An arginine that sits where a helix meets a glycine- and proline-containing loop distinguished this lysine-rich site on the target, an aminoacyl-tRNA synthetase class I anticodon-binding domain-containing protein from Actinomycetes. The binder was a 113-residue nanobody. All structures and binding effects were model predictions, and experiments might show otherwise.

Target sequence: MAEFTQACVPWLTGPFPTEEERAERGYGITPPPWDADRYDPAVFAQVAELVQTRIAVLSEVPSYVDFLFTDEPVIDEASWAKASKDAGILPDVIAALRELPSWDTESLKNTVVTVGEAHGLKLGKAQAPVRVAVTGRSVGLPLFESLEVLGRERTLRRLVRLSPDAA

Starting nanobody: EVQLVESGGGVVQPGGSLRLSCVASRIDVDDYDMAWYRQTPGNQRDWLATIDDDDKLYYADSVKGRFTVSRDNAKNTVYLQMNSLRPEDTALYYCRDLQDGYWGQGTLVTVSS

Numbering ran sequentially along each chain, without an antibody scheme. Initially, the binder's acidic CDR1 and CDR2 loops faced target lysines K82, K85, K122 and K125, while CDR3 met that arginine, R131, along with target R54, Y64, G140 and P142. Each mutant was made from and compared with the working design, the best sequence up to that point.

## Mutant 1: positions 30 and 31

Replacing D with Y at position 30 and D with R at position 31, both in CDR1, was predicted to diminish binding greatly. Binder D30 had formed a salt bridge with target K122, and D31 with target K125. No reliable pose emerged, but trading these acids for a net positive charge plausibly made the loop less suited to the lysines.

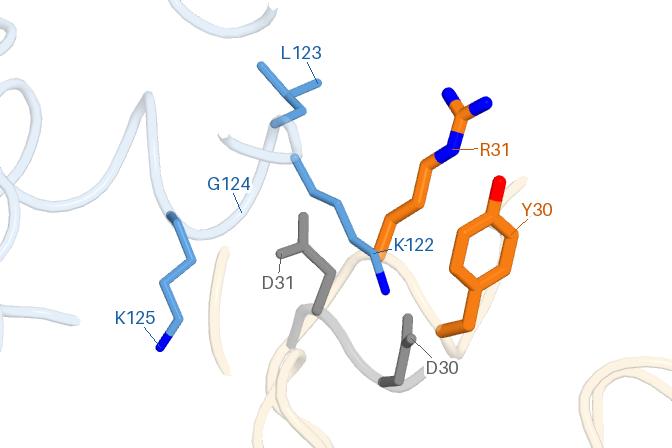
D to Y at position 30 and D to R at position 31 near target K122 and K125, with old side chains gray, new ones orange and target residues blue. Throughout, dashed lines are the polar contacts of just the one model drawn; the text counts only contacts that most of the models share.

## Mutant 2: positions 99 and 102

The predicted effect of Q to L at position 99 and Y to W at position 102, in CDR3, was strongly negative. The backbone of binder Q99 had hydrogen-bonded to target R131 and G140, and binder Y102 had rested against target R54. The mutant could not be placed with confidence, leaving the cause unresolved.

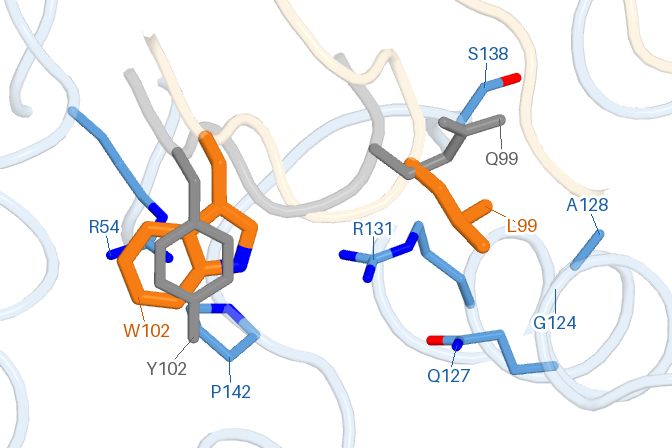
Q to L at position 99 and Y to W at position 102, with target R54, Q127 and R131.

## Mutant 3: positions 96 and 102

Together, R to E at position 96 and Y to R at position 102 were predicted to destabilize the complex severely. Binder R96 had hydrogen-bonded to target Y64 and the R54 backbone, whereas glutamate only grazed target Y64 and V139. The new R102 put a positive charge beside target R54. Lost bonds and repulsion probably both contributed.

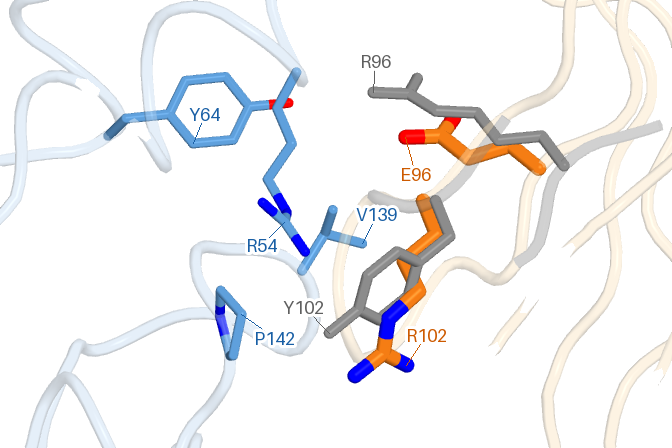
R to E at position 96 and Y to R at position 102, with target R54, Y64 and V139.

## Mutant 4: position 31

On its own, D to R at position 31 had a strongly negative predicted effect. Besides pairing with target K125, the aspartate had lain against K122 and G124 and accepted hydrogen bonds from the G124 and K125 backbone. An arginine side chain cannot accept such bonds and would likely repel the lysines, although no dependable pose confirmed this. This replacement alone could account for mutant 1.

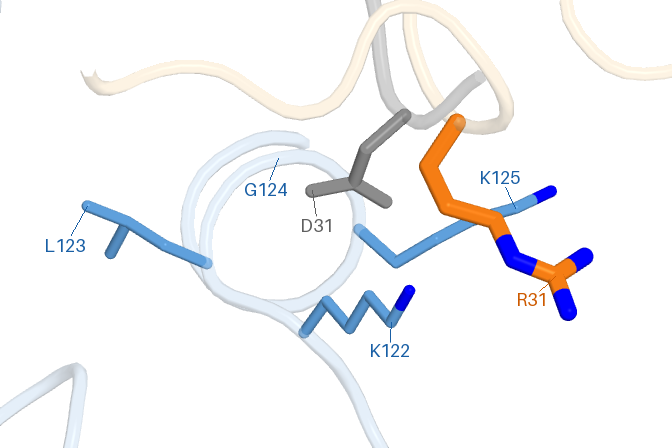
D to R at position 31, with target K122, G124 and K125.

## Mutant 5: positions 58 and 99

Combining Y to T at position 58 in CDR2 with Q to F at position 99 in CDR3 was predicted to boost binding. Binder F99 kept the backbone bonds to target R131 and G140 and added packing against G124, whose lack of a side chain can let a ring approach closely. Binder D54 also gained a salt bridge to target K125.

Position 58 made no steady contact before or after, so the phenylalanine seemed the likelier contributor, though it was not tested alone. This mutant became the working design.

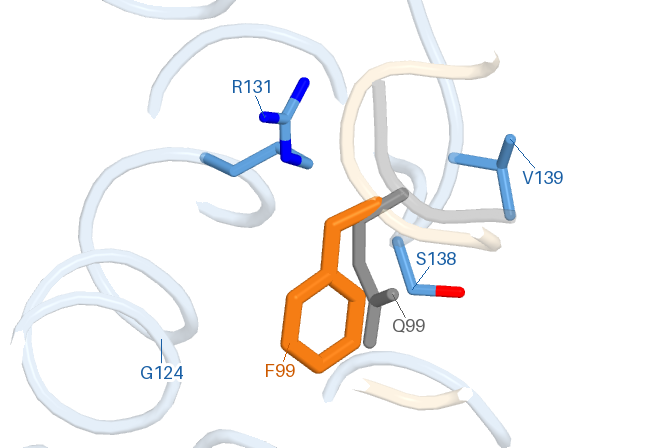
Q to F at position 99, with target G124, R131 and V139.

## Mutant 6: position 98

The replacement of L with T at position 98 in CDR3 was predicted to diminish binding. Both residues only brushed the target loop around V139, so local contacts explained little. Farther away, binder D31 lost its salt bridge to target K125.

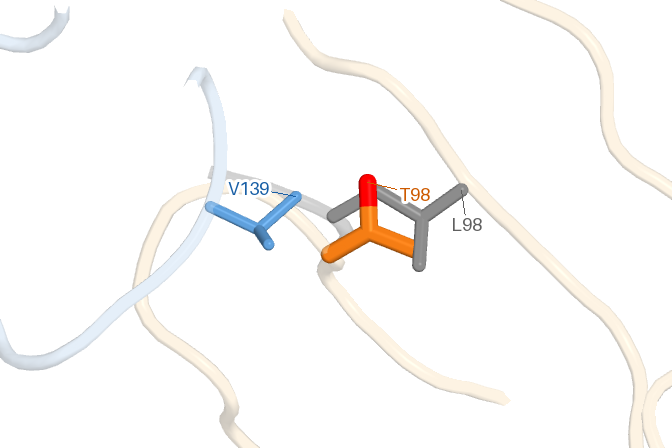
L to T at position 98, with target V139.

## Mutant 7: positions 99 and 101

For F to D at position 99 with G to N at position 101, the predicted effect was strongly negative. Binder N101 gained contacts with target R54, Y64 and V139, but D99 retained only the backbone bond to target G140. Binder D31 also lost its hold on the target G124 and K125 backbone. These losses apparently outweighed whatever the asparagine offered.

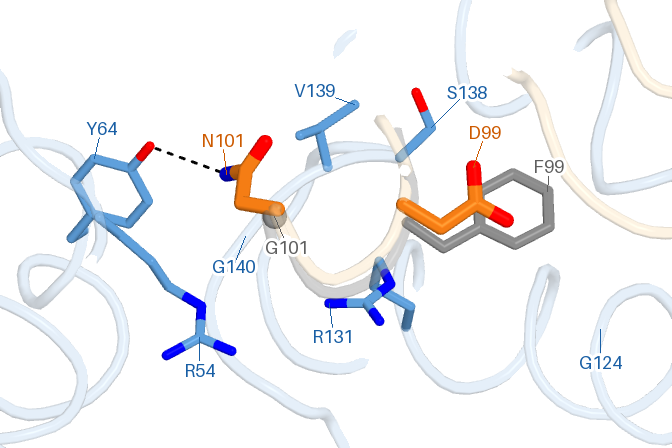
F to D at position 99 and G to N at position 101, with target R54, Y64, G124 and G140.

## Mutant 8: position 100

Changing D to V at position 100 in CDR3 was predicted to destabilize the complex greatly. The aspartate had formed a salt bridge with target R131, packed against P142 and hydrogen-bonded to the L143 backbone, while its own backbone bonded to R54. The mutant's placement was uncertain, but valine's side chain can supply neither the charge nor a hydrogen bond.

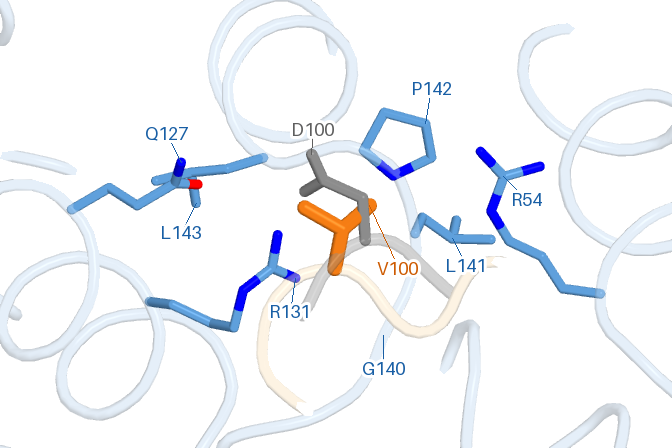
D to V at position 100, with target R131, P142 and L143.

## Mutant 9: positions 99 and 100

Binding was predicted to diminish sharply with F to S at position 99 and D to L at position 100. Backbone bonds to target G140 and R54 survived, but these positions no longer engaged target G124, R131, P142 or L143. Main-chain contacts thus seemed insufficient without suitable side chains.

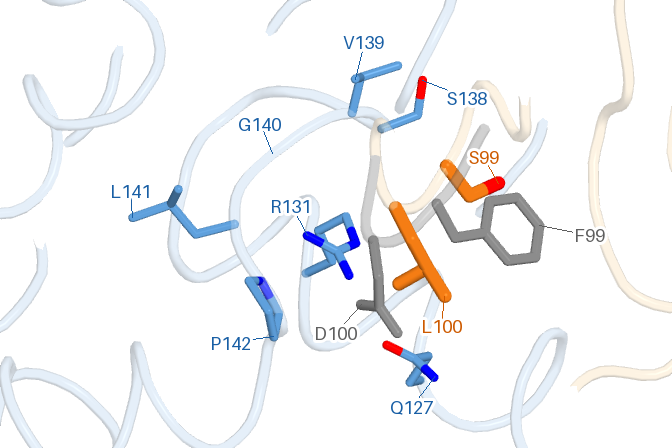
F to S at position 99 and D to L at position 100, with target R131, G140 and P142.

## Mutant 10: positions 100 and 101

Pairing D to G at position 100 with G to W at position 101 had a large negative predicted effect. Glycine removed the carboxylate that had paired with target R131, and tryptophan may have crowded the space near target R54 and V139. Without a trustworthy pose, crowding remained conjecture.

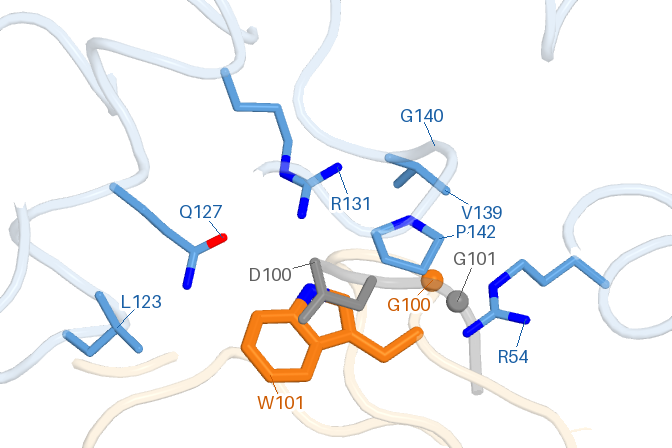
D to G at position 100 and G to W at position 101, with target R54, R131 and V139.

## Mutant 11: positions 53 and 55

In CDR2, D to I at position 53 and D to G at position 55 were predicted to stabilize the complex. Binder D53 had formed salt bridges with target K82 and K125, whereas isoleucine packed against G124 and K125. Position 55 had no lasting contact in either form.

The gain came even though binder D31 lost its bonds to target K125 and its packing on G124. Nonpolar contact along a lysine may have been worth more than exposed ion pairs, or glycine may have relaxed the loop. Both replacements were carried forward.

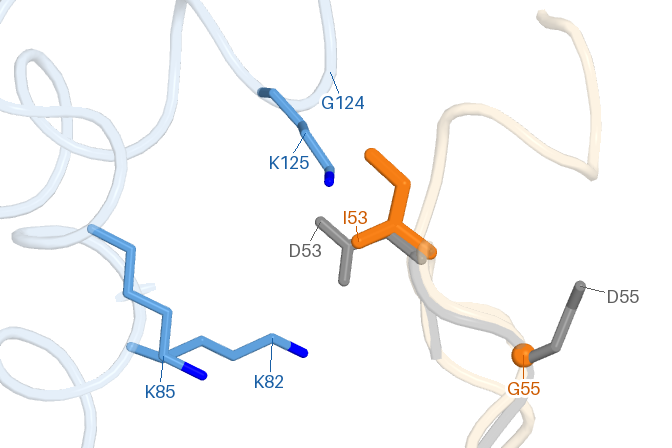
D to I at position 53 and D to G at position 55, with target K82, G124 and K125.

## Mutant 12: position 101

The predicted effect of G to S at position 101 was positive. Glycine had made only glancing contact, but serine nestled against target R54 and Y64, bonded to the G140 backbone, and bonded through its own backbone to R54. Binder framework residue R45 also engaged target R54 and A56 and formed a salt bridge with E60. A small polar side chain appeared to fit this space, and it joined the working design.

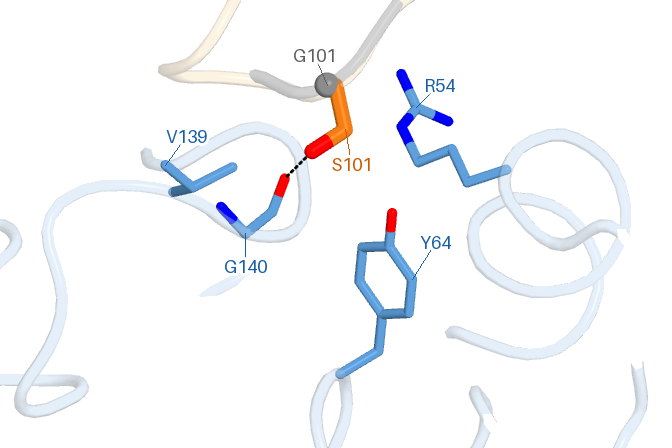
G to S at position 101, with target R54, Y64 and G140.

## Mutant 13: positions 52 and 101

Changing D to Y at position 52 in CDR2 and S to R at position 101 was predicted to diminish binding greatly. The former removed a salt bridge to target K82, and the latter put a long cation where serine had fitted beside target R54. Either could have been responsible, and no credible pose was obtained.

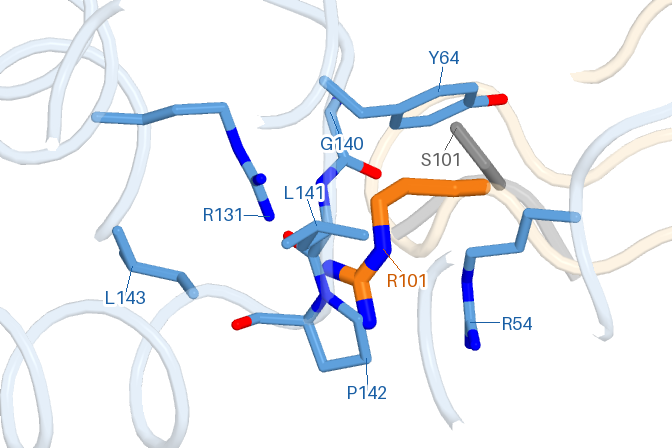
S to R at position 101, laid onto the earlier design's pose, with target R54, Y64 and R131.

## Mutant 14: positions 31 and 54

With D to W at position 31 and D to H at position 54, the complex was predicted to be much less stable. Binder W31 lay against target K122 and L123 but lacked the hydrogen bond to the G124 backbone. Binder H54 touched target K125 without the former salt bridge, and binder I53 lost its packing on target G124. Aromatic bulk seemed a poor substitute for these polar interactions.

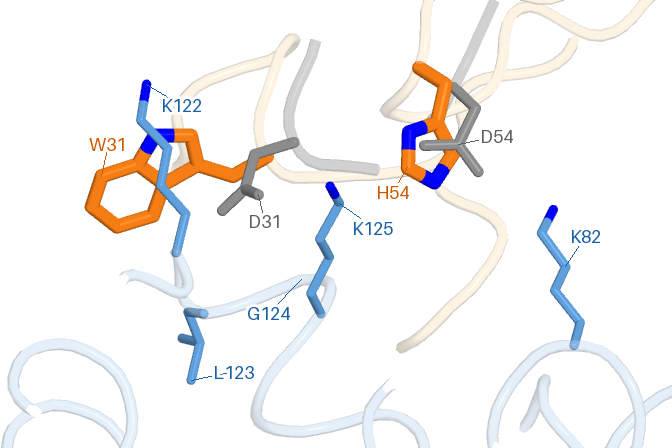
D to W at position 31 and D to H at position 54, with target K122, L123 and K125.

## Mutant 15: positions 31 and 100

A strongly negative effect was predicted for D to Y at position 31 with D to S at position 100. The aspartates had tied CDR1 to target G124 and CDR3 to target R131. Their loss offered a plausible explanation, though the mutant adopted no well-defined binding mode.

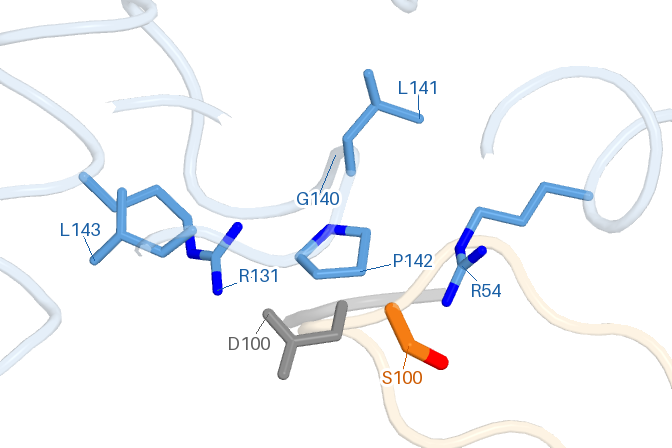
D to S at position 100, laid onto the earlier design's pose, with target R131, P142 and L143.

## Mutant 16: positions 99 and 100

The replacements F to L at position 99 and D to G at position 100 were predicted to destabilize the complex severely. They removed a ring that by then contacted target G124 and Q127, along with the acid facing target R131. The resulting geometry was unreliable, and the two effects could not be separated.

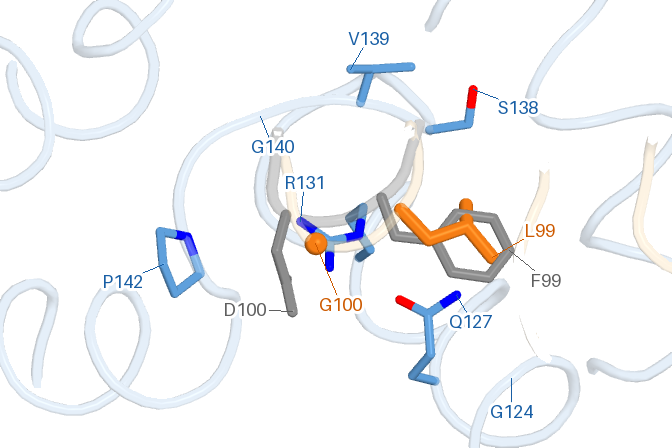
F to L at position 99 and D to G at position 100, laid onto the earlier design's pose, with target G124, Q127 and R131.

## Mutant 17: position 100

Changing D to Q at position 100 was predicted to diminish binding. Glutamine preserved the backbone bond to target R54 and the packing on P142, but lost the R131 salt bridge and the bond to the L143 backbone. The penalty was milder than that of valine in an earlier working design, suggesting that a neutral polar residue could fill part of the aspartate's role.

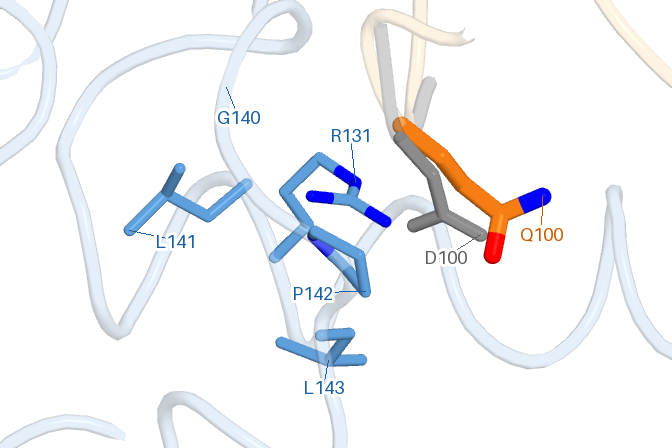
D to Q at position 100, with target R131, P142 and L143.

## The resulting design

Mutant 12 was the best overall and was predicted to bind far better than the starting nanobody. It carried D to I at position 53, D to G at position 55, Y to T at position 58, Q to F at position 99 and G to S at position 101, and its interface was modelled with confidence.

Final sequence: EVQLVESGGGVVQPGGSLRLSCVASRIDVDDYDMAWYRQTPGNQRDWLATIDIDGKLTYADSVKGRFTVSRDNAKNTVYLQMNSLRPEDTALYYCRDLFDSYWGQGTLVTVSS

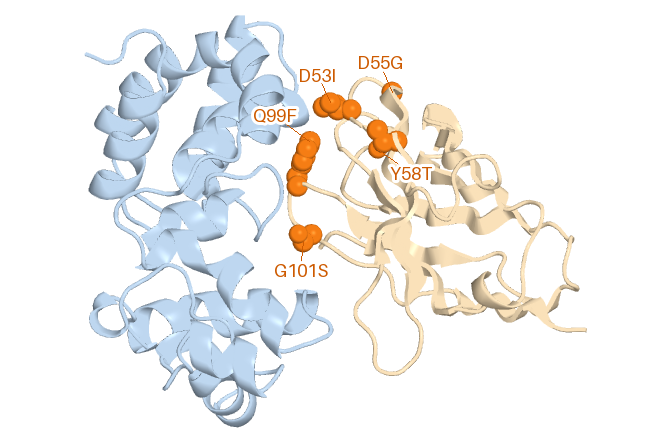
The whole final complex, with the target pale blue, the binder pale orange and side chains that differ from the start as orange spheres.

## What the predictions favored

In CDR3, the predictions favored aspartate at position 100 against target R131 and the L143 backbone, since every mutant lacking it fared worse. Its preferred neighbors were phenylalanine at 99, against target G124 and Q127, and a small polar serine at 101, beside target R54 and Y64. Binder R96, Y102 and W103 supported this patch, and framework Q44 and R45 extended the interface toward target S59 and E60.

Facing the target lysines, the favored design kept acids at binder positions 30, 31, 33, 52 and 54, although only position 31 was tested alone. Not every salt bridge was needed, as nonpolar isoleucine at 53 was favored together with glycine at 55.

The predictions argued against removing the charge at position 100, reversing it at 31, or exchanging leucine for threonine at 98. Evidence from paired replacements also disfavored arginine at 101 or 102 beside target R54, glutamate at 96, large aromatics at 31 or 101, and small polar or acidic residues at 99.